# A helical minibinder for a Ruminococcus rhodanese-like protein

The surface this binder covers combines helices, loops and a short piece of strand, with methionine, isoleucine and alanine side chains lying among charged residues. It belongs to a rhodanese-like domain-containing protein from Ruminococcus, and the sequence shown may be one domain of that protein.

Target: MSELEMISAKMLDAYRKRNDTLLIDLRSAEEYFRYHIPGARHIDYEDTEALFGLPKNKEIILYCERGASSMARAKEMAKSGYNVKSMIGGIHAYRADASH

Starting binder, 93 residues: MKEAKKILKEIIKYSTKSLKALDVYLDILDMLMNPDKYSKEAFEKEMKIYRKYVKDEKLFKKYEKLVKKALEDEKLRKEVIEISMDSLKKKMQ

Predicted starting complex, target first:
């Protein structure tokens, strides 16, 4: 039931516009402030206290640069009962889309 | 199909050994999901990097051949994507 879920970068815009969704950028603060996906909140990958403090009644979408670290954290959070997804290809894939 | 499934299930163990290996694997998966977005040069670059993480050369060559075919064949590509995502989910459990 609490399985790792993944989405493509193409799907992200539909998800991030929903009111019941939290979009989380796991990259460094420096990377986040240079550029981030519209609506993303910053929580550093290492800040597990902040991540596990997020509400379980919201859909959480994690991204990082290319997707590996967000996938690792999404796996851990899903095991703890969070409704969480990781974006394949990270912000790199998102920015490669011609519409972004 | 059975051969493609075996290749994809076997390669995953190399992709999850490190965050760097997984990043490259996810880049390749993104390229399969968006074949018109990336150049052949971008694909070859990622495959060259990924080869460094797959020590079984015979398996790597089979995987590379499969992905190249999938980039040209929409039906095969959809199947490769589905199996790849399922294998990741099971391995990352």
């Amino acid at each position: 039931m609490s399985e790792l879920e993944m989405i493509s970068a193409k799907m992200l815009d539909a998800y991030r516009k929903r009111n019941d969704t939290l979009l989380i950028d796991l990259r460094s603060a420096e990377e986040y402030f240079r550029y981030h996906i519209p609506g993303a909140r910053h929580i550093d990958y290492e800040d597990t206290e902040a991540l596990f403090g997020l509400p379980k009644n919201k859909e959480i979408i994690l991204y990082c640069e290319r997707g590996a670290s967000s996938m690792a954290r999404a796996k851990e959070m899903a095991k703890s009962g969070y409704n969480v997804k990781s974006m394949i290809g990270g912000i790199h894939a998102y920015r490669a889309d011609a519409s972004h | 199909m059975k051969e493609a499934k075996k290749i994809l299930k076997e390669i995953i163990k190399y992709s999850t050994k490190s965050l760097k290996a997984l990043d490259v694997y996810l880049d390749i998966l993104d390229m399969l999901m968006n074949p018109d977005k990336y150049s052949k040069e971008a694909f070859e670059k990622e495959m060259k990097i990924y080869r460094k993480y797959v020590k079984d050369e015979k398996l790597f060559k089979k995987y590379e051949k499969l992905v190249k075919k999938a980039l040209e064949d929409e039906k095969l590509r959809k199947e490769v994507i589905e199996i790849s995502m399922d294998s990741l989910k099971k391995k990352m459990q």

The binder meets this surface mainly through helices 2 and 5 and the loop after helix 2. Every structure and binding outcome here is computed, not measured. Each mutant is made from, and compared with, the current lead, which at first is the starting binder.

## D23R

Q: What happens when D23, in binder helix 2, becomes arginine?

A: Predicted binding is far weaker. The aspartate lies against target R66 and A68 and hydrogen-bonds to the A68 backbone, whereas the mutant has no reliably modelled position on the target. Arginine probably cannot reproduce that bond, and it brings positive charge close to R66.

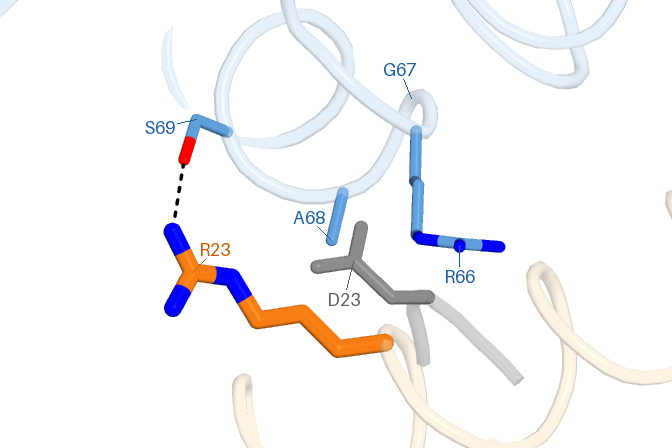
D23R beside target R66, G67, A68 and S69, with the old side chain gray, the new one orange and target residues blue. Throughout, dashed lines are the polar contacts of just the one model drawn; only those that persist from model to model count as bonds in the text.

## L26D

Q: How does aspartate fare in place of L26, one turn along the same helix?

A: The modelled interaction gets much weaker. Leucine nestles among target G67, A68, M71 and I88, and with aspartate the binding arrangement becomes uncertain. Losing leucine's fit is a likely cause, compounded by the cost of putting a charge in a largely nonpolar site.

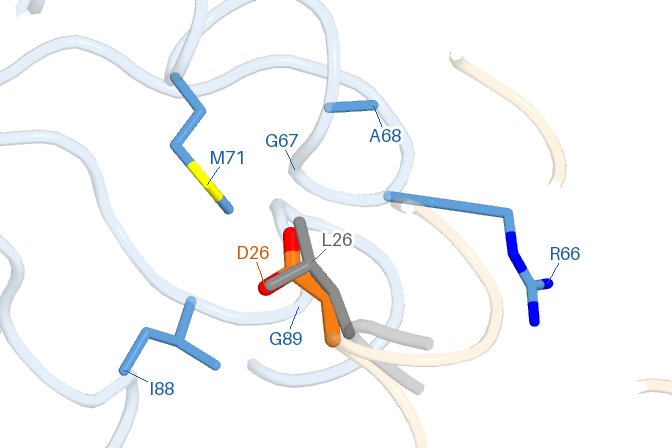
L26D among target R66, G67, A68, M71, I88 and G89.

## D23G

Q: What follows from removing the side chain at binder position 23?

A: This mutant is predicted to bind far worse, and it cannot be placed on the target with confidence. Glycine has nothing to offer target R66 or the A68 backbone, and it tends to loosen helices. Since it adds neither bulk nor positive charge, the result suggests that aspartate makes a contribution of its own.

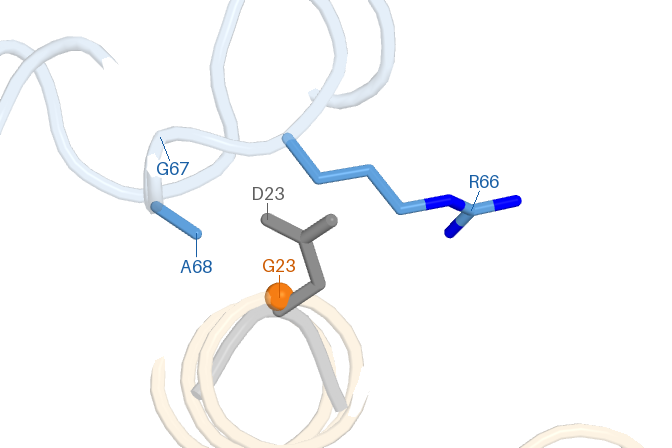
D23G near target R66, G67 and A68.

## Q93N

Q: What is the effect of shortening the binder's C-terminal glutamine to asparagine?

A: Predicted binding is essentially unchanged. Glutamine only grazes target K75 and K79, and asparagine brushes these along with S2 and E3. Such loose contacts at a chain end seem to count for little, and the lead keeps Q93.

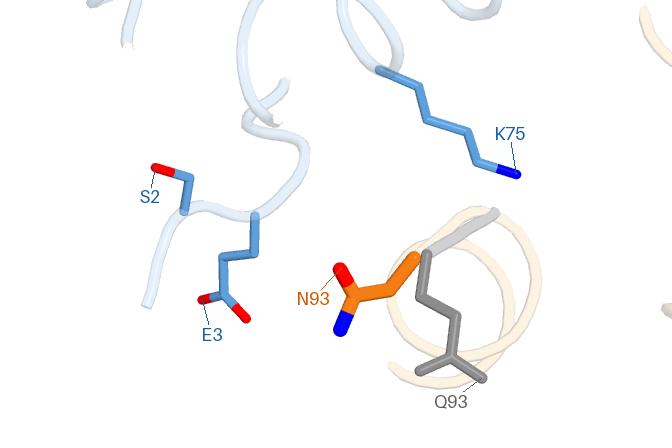
Q93N with target S2, E3 and K75.

## D30G

Q: How does glycine do in place of D30 in binder helix 2?

A: The modelled interaction stays about the same. Aspartate skims target I88 and A93, glycine only I88. Elsewhere, binder D27 gains a hydrogen bond to target H92, and binder M33 and N34 settle against target S8 and K10. Meanwhile, binder L22 loses target M71, L26 loses I88, and K37 gives up its hydrogen bond to the A93 backbone. These shifts may cancel out, and the substitution is not kept.

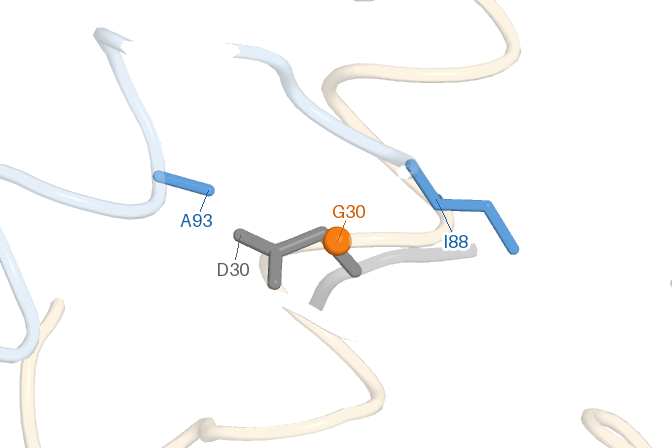
D30G near target I88 and A93.

## D23S

Q: What does serine do at binder position 23?

A: It makes predicted binding much weaker. No dependable complex emerges to replace the one in which aspartate meets target R66 and A68. Serine can hydrogen-bond, but it is shorter and uncharged, so a small polar group alone appears insufficient.

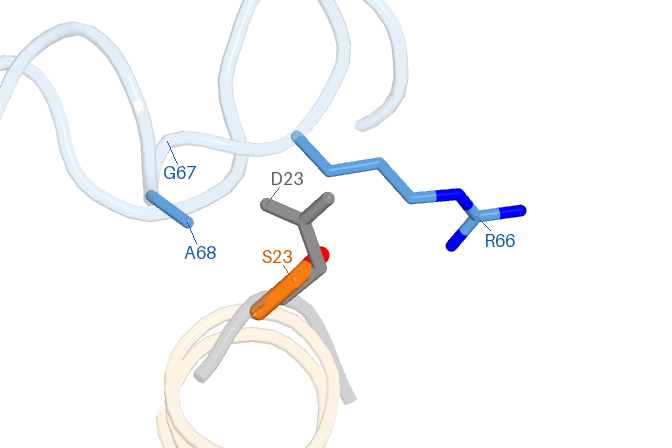
D23S alongside target R66, G67 and A68.

## Y38F

Q: What comes of turning Y38, in the loop after binder helix 2, into phenylalanine?

A: The mutant is predicted to bind worse. Tyrosine rests on target A96, while phenylalanine keeps no consistent contact with the target. The hydroxyl is the only difference, so it may help position the ring, although no hydrogen bond from it to the target is seen.

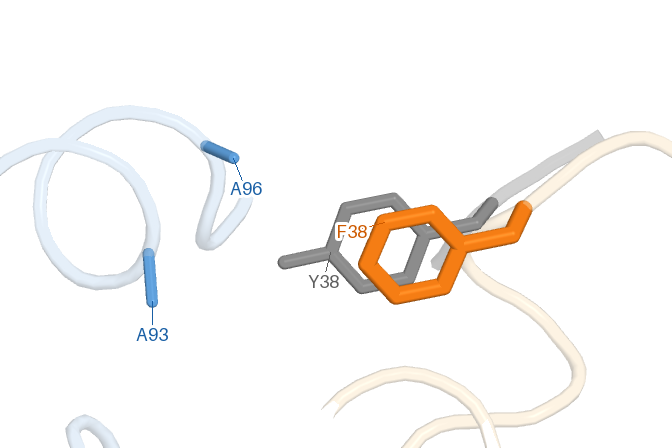
Y38F near target A93 and A96.

## L26I

Q: How does the binder respond when L26 becomes its isomer, isoleucine?

A: The modelled interaction gets far weaker. Leucine's seat among target G67, A68, M71 and I88 gives way to an uncertain docking arrangement. Isoleucine is similarly hydrophobic but branches closer to the backbone. Taken with L26D, this suggests that the site needs leucine's shape as well as its nonpolar character.

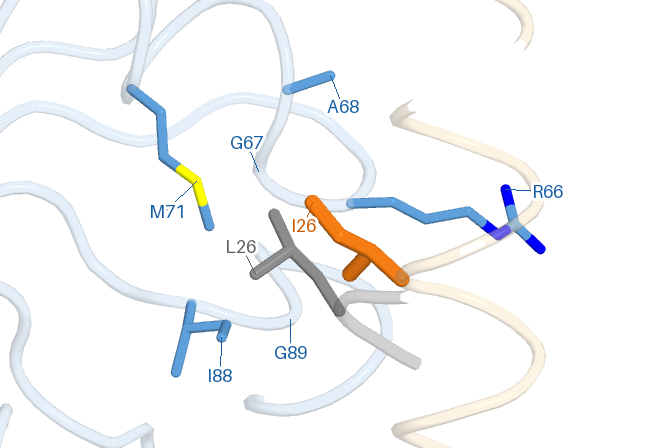
L26I surrounded by target R66, G67, A68, M71, I88 and G89.

## M85I

Q: What changes when isoleucine replaces M85 in binder helix 5?

A: Predicted binding hardly moves. Methionine lies against target M6, whereas isoleucine leans on target I88, which binder L26 no longer contacts. One nonpolar contact seems able to stand in for another here, and the lead retains methionine.

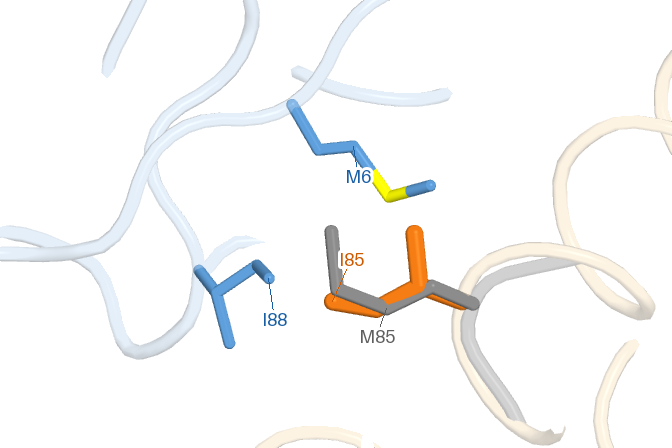
M85I with target M6 and I88.

## K89G

Q: What results from replacing K89, also in binder helix 5, with glycine?

A: Predicted binding becomes much weaker. Lysine forms a salt bridge with target E3, and the glycine mutant has no trustworthy placement on the target. The lost charge pair is a plausible cause, but glycine may also destabilize the helix, and this mutant cannot separate the two effects.

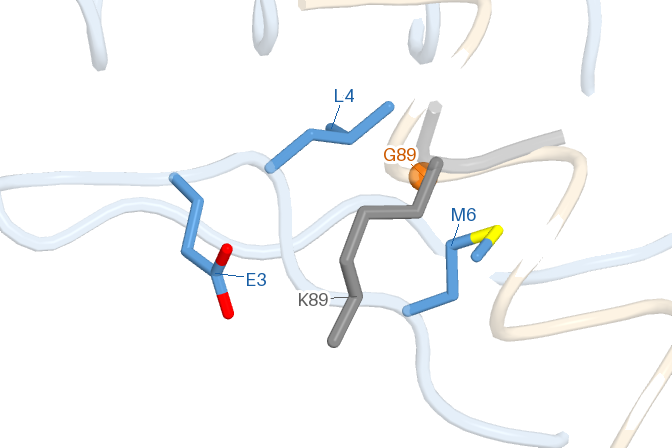
K89G near target E3, L4 and M6.

## N34Q

Q: What happens when N34, just past binder helix 2, is lengthened to glutamine?

A: The modelled interaction gets much stronger, and this mutant becomes the current lead. Asparagine only brushes target K10, but glutamine hydrogen-bonds to the backbone of target A93, a bond that binder K37 now gives up. Binder D30 also comes to rest on target A93, and binder M33 on target S8. The extra methylene probably lets the amide reach the backbone while the end of the helix sits more snugly.

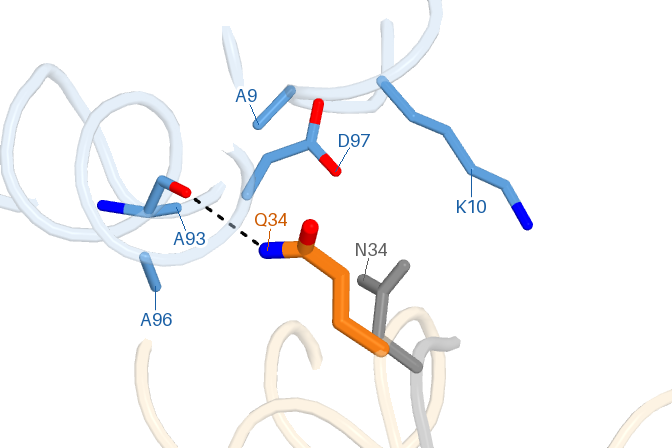
N34Q among target A9, K10, A93, A96 and D97.

## D23E

Q: With Q34 in place, how does glutamate perform at binder position 23?

A: The mutant is predicted to bind far worse than the current lead. Glutamate keeps the negative charge and still lies against target R66 and A68, but the hydrogen bond to the A68 backbone is gone. Together with the arginine, glycine and serine mutants, this points to a need for a carboxylate at aspartate's particular reach.

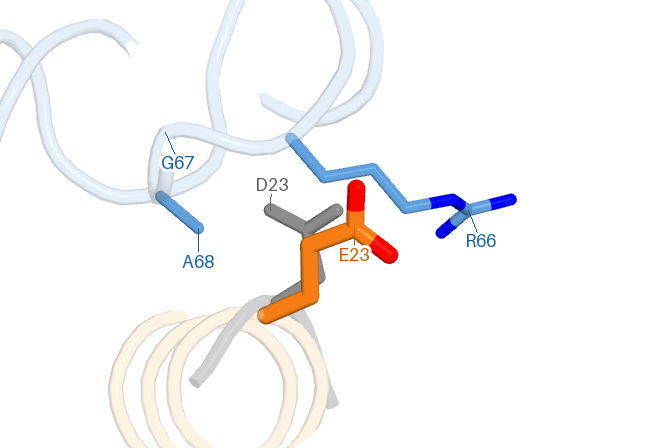
D23E next to target R66, G67 and A68.

## L29I

Q: What does swapping L29 for isoleucine do in binder helix 2?

A: Predicted binding is weaker, so leucine stays. Both side chains rest against target I88, and the contacts therefore do not explain the loss. Isoleucine's earlier branch may fit less comfortably or suit the helix less well.

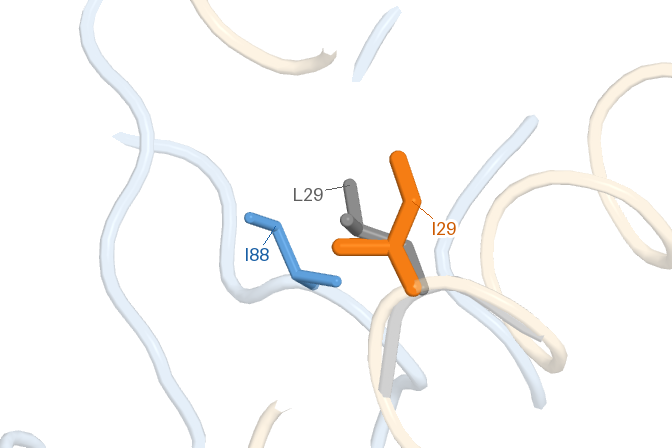
L29I beside target I88.

## D30A

Q: How does alanine fare in place of binder D30?

A: The modelled interaction is about as strong as before. In the current lead, aspartate rests on target A93. Alanine only skims target I88, G89 and A93, and binder K37 loses its contact with target D97. As with glycine, the carboxylate appears dispensable, but removing it brings no gain and D30 remains.

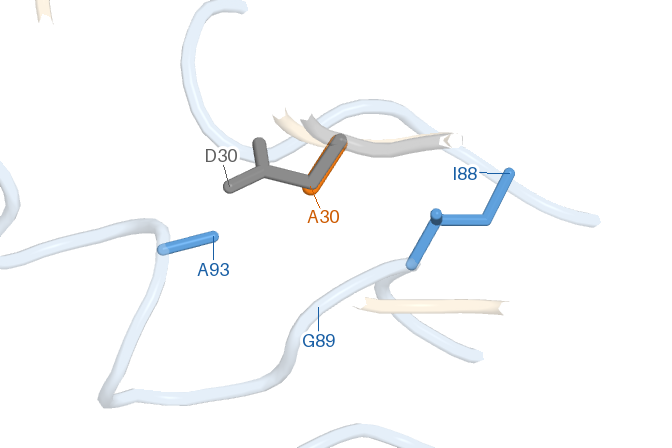
D30A near target I88, G89 and A93.

## K37S

Q: What is the effect of serine in place of K37, in the loop after binder helix 2?

A: This mutant is predicted to bind better and becomes the current lead, carrying N34Q+K37S. Lysine lies against target A96 and D97, while serine touches only A96, so no new contact accounts for the gain. With binder Q34 now bonding to the target A93 backbone, a long, flexible lysine may be less useful than a compact residue.

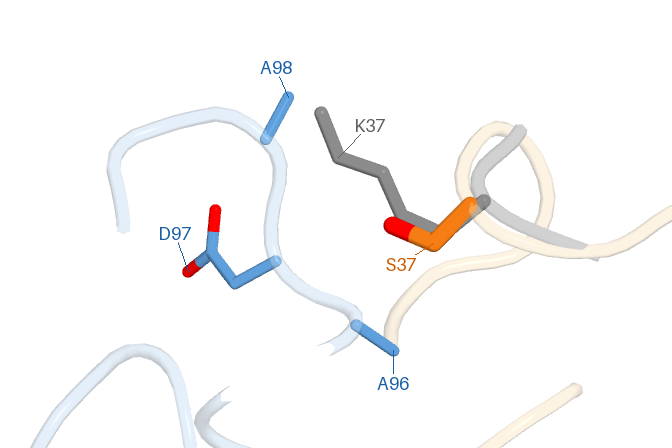
K37S with target A96, D97 and A98.

## E57K

Q: What follows from reversing the charge of E57 in binder helix 4?

A: Predicted binding is about the same. Neither glutamate nor lysine makes lasting contact with the target, which probably explains why the charge matters so little here. The substitution is not carried forward.

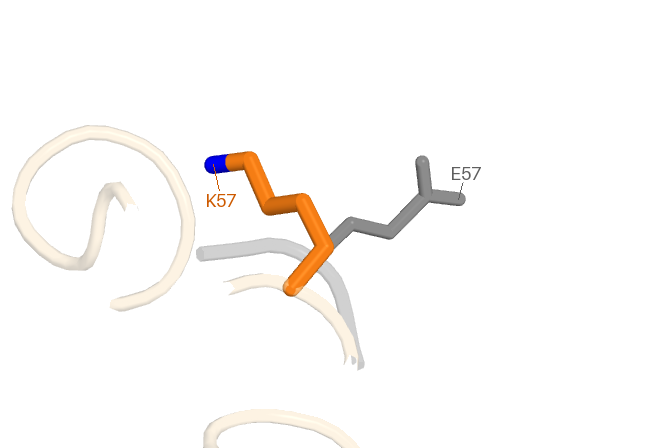
E57K, with no target residue close enough to be drawn.

## D30A with S37 present

Q: How does D30A behave in a binder that carries N34Q+K37S?

A: The modelled interaction again holds roughly level. Alanine trades aspartate's contact with target A93 for glancing ones with I88, G89 and A93, while binder L26 gains target A68 and loses I88. Position 30 seems tolerant of small side chains in this background too, and the lead keeps aspartate.

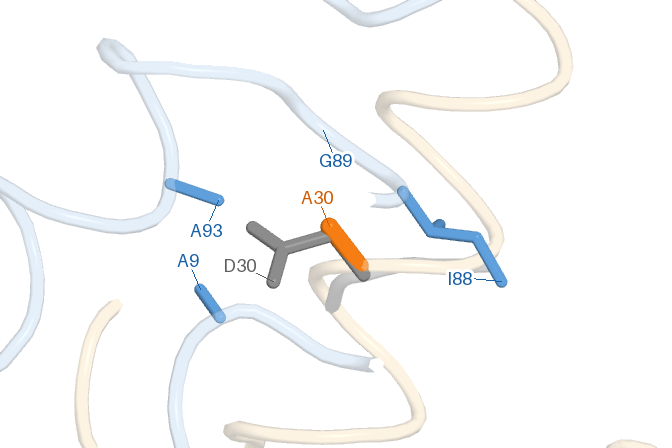
D30A with target A9, I88, G89 and A93.

## What this target wants from a binder

The best design overall is N34Q+K37S. It is predicted to bind far better than the starting binder, with a confidently modelled interface.

Final binder: MKEAKKILKEIIKYSTKSLKALDVYLDILDMLMQPDSYSKEAFEKEMKIYRKYVKDEKLFKKYEKLVKKALEDEKLRKEVIEISMDSLKKKMQ

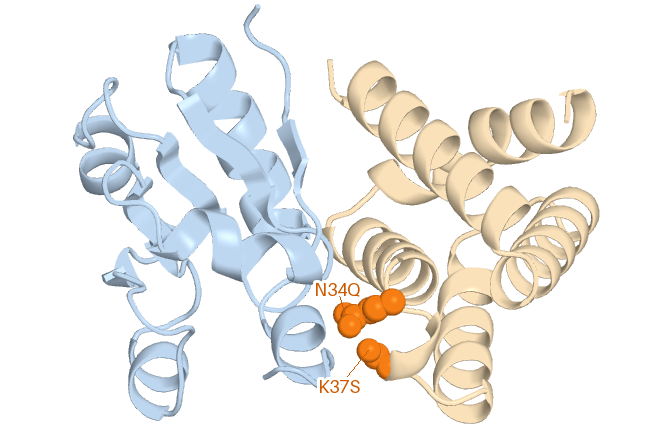
The whole final complex, with the target pale blue, the binder pale orange and the side chains that differ from the start as orange spheres.

In binder helix 2, the predictions favor aspartate at position 23, beside target R66 and bonded to the A68 backbone. They favor leucine at 26, against target G67, M71 and I88, and at 29, against I88. Binder L19, L22 and M33 extend the nonpolar face, and D27 forms a salt bridge with target R66, though none of these was varied.

In the following loop, the predictions favor glutamine at 34 to reach the target A93 backbone, serine over lysine at 37 once Q34 is present, and tyrosine at 38, which ends up against target H92 and A96.

In helix 5, they favor keeping K89 opposite target E3, while position 85 accepts methionine or isoleucine. Binder L88 and M92, also untested, cover target M71 and nearby residues. Binder positions 30, 57 and 93 tolerate the substitutions tried without a predicted gain.

The predictions argue against changing the length or charge of binder D23, putting a charge at 26, removing the side chain at 89 or dropping the hydroxyl at 38. They also disfavor isoleucine at 26 and 29, where similar chemistry appears to be no substitute for leucine's shape.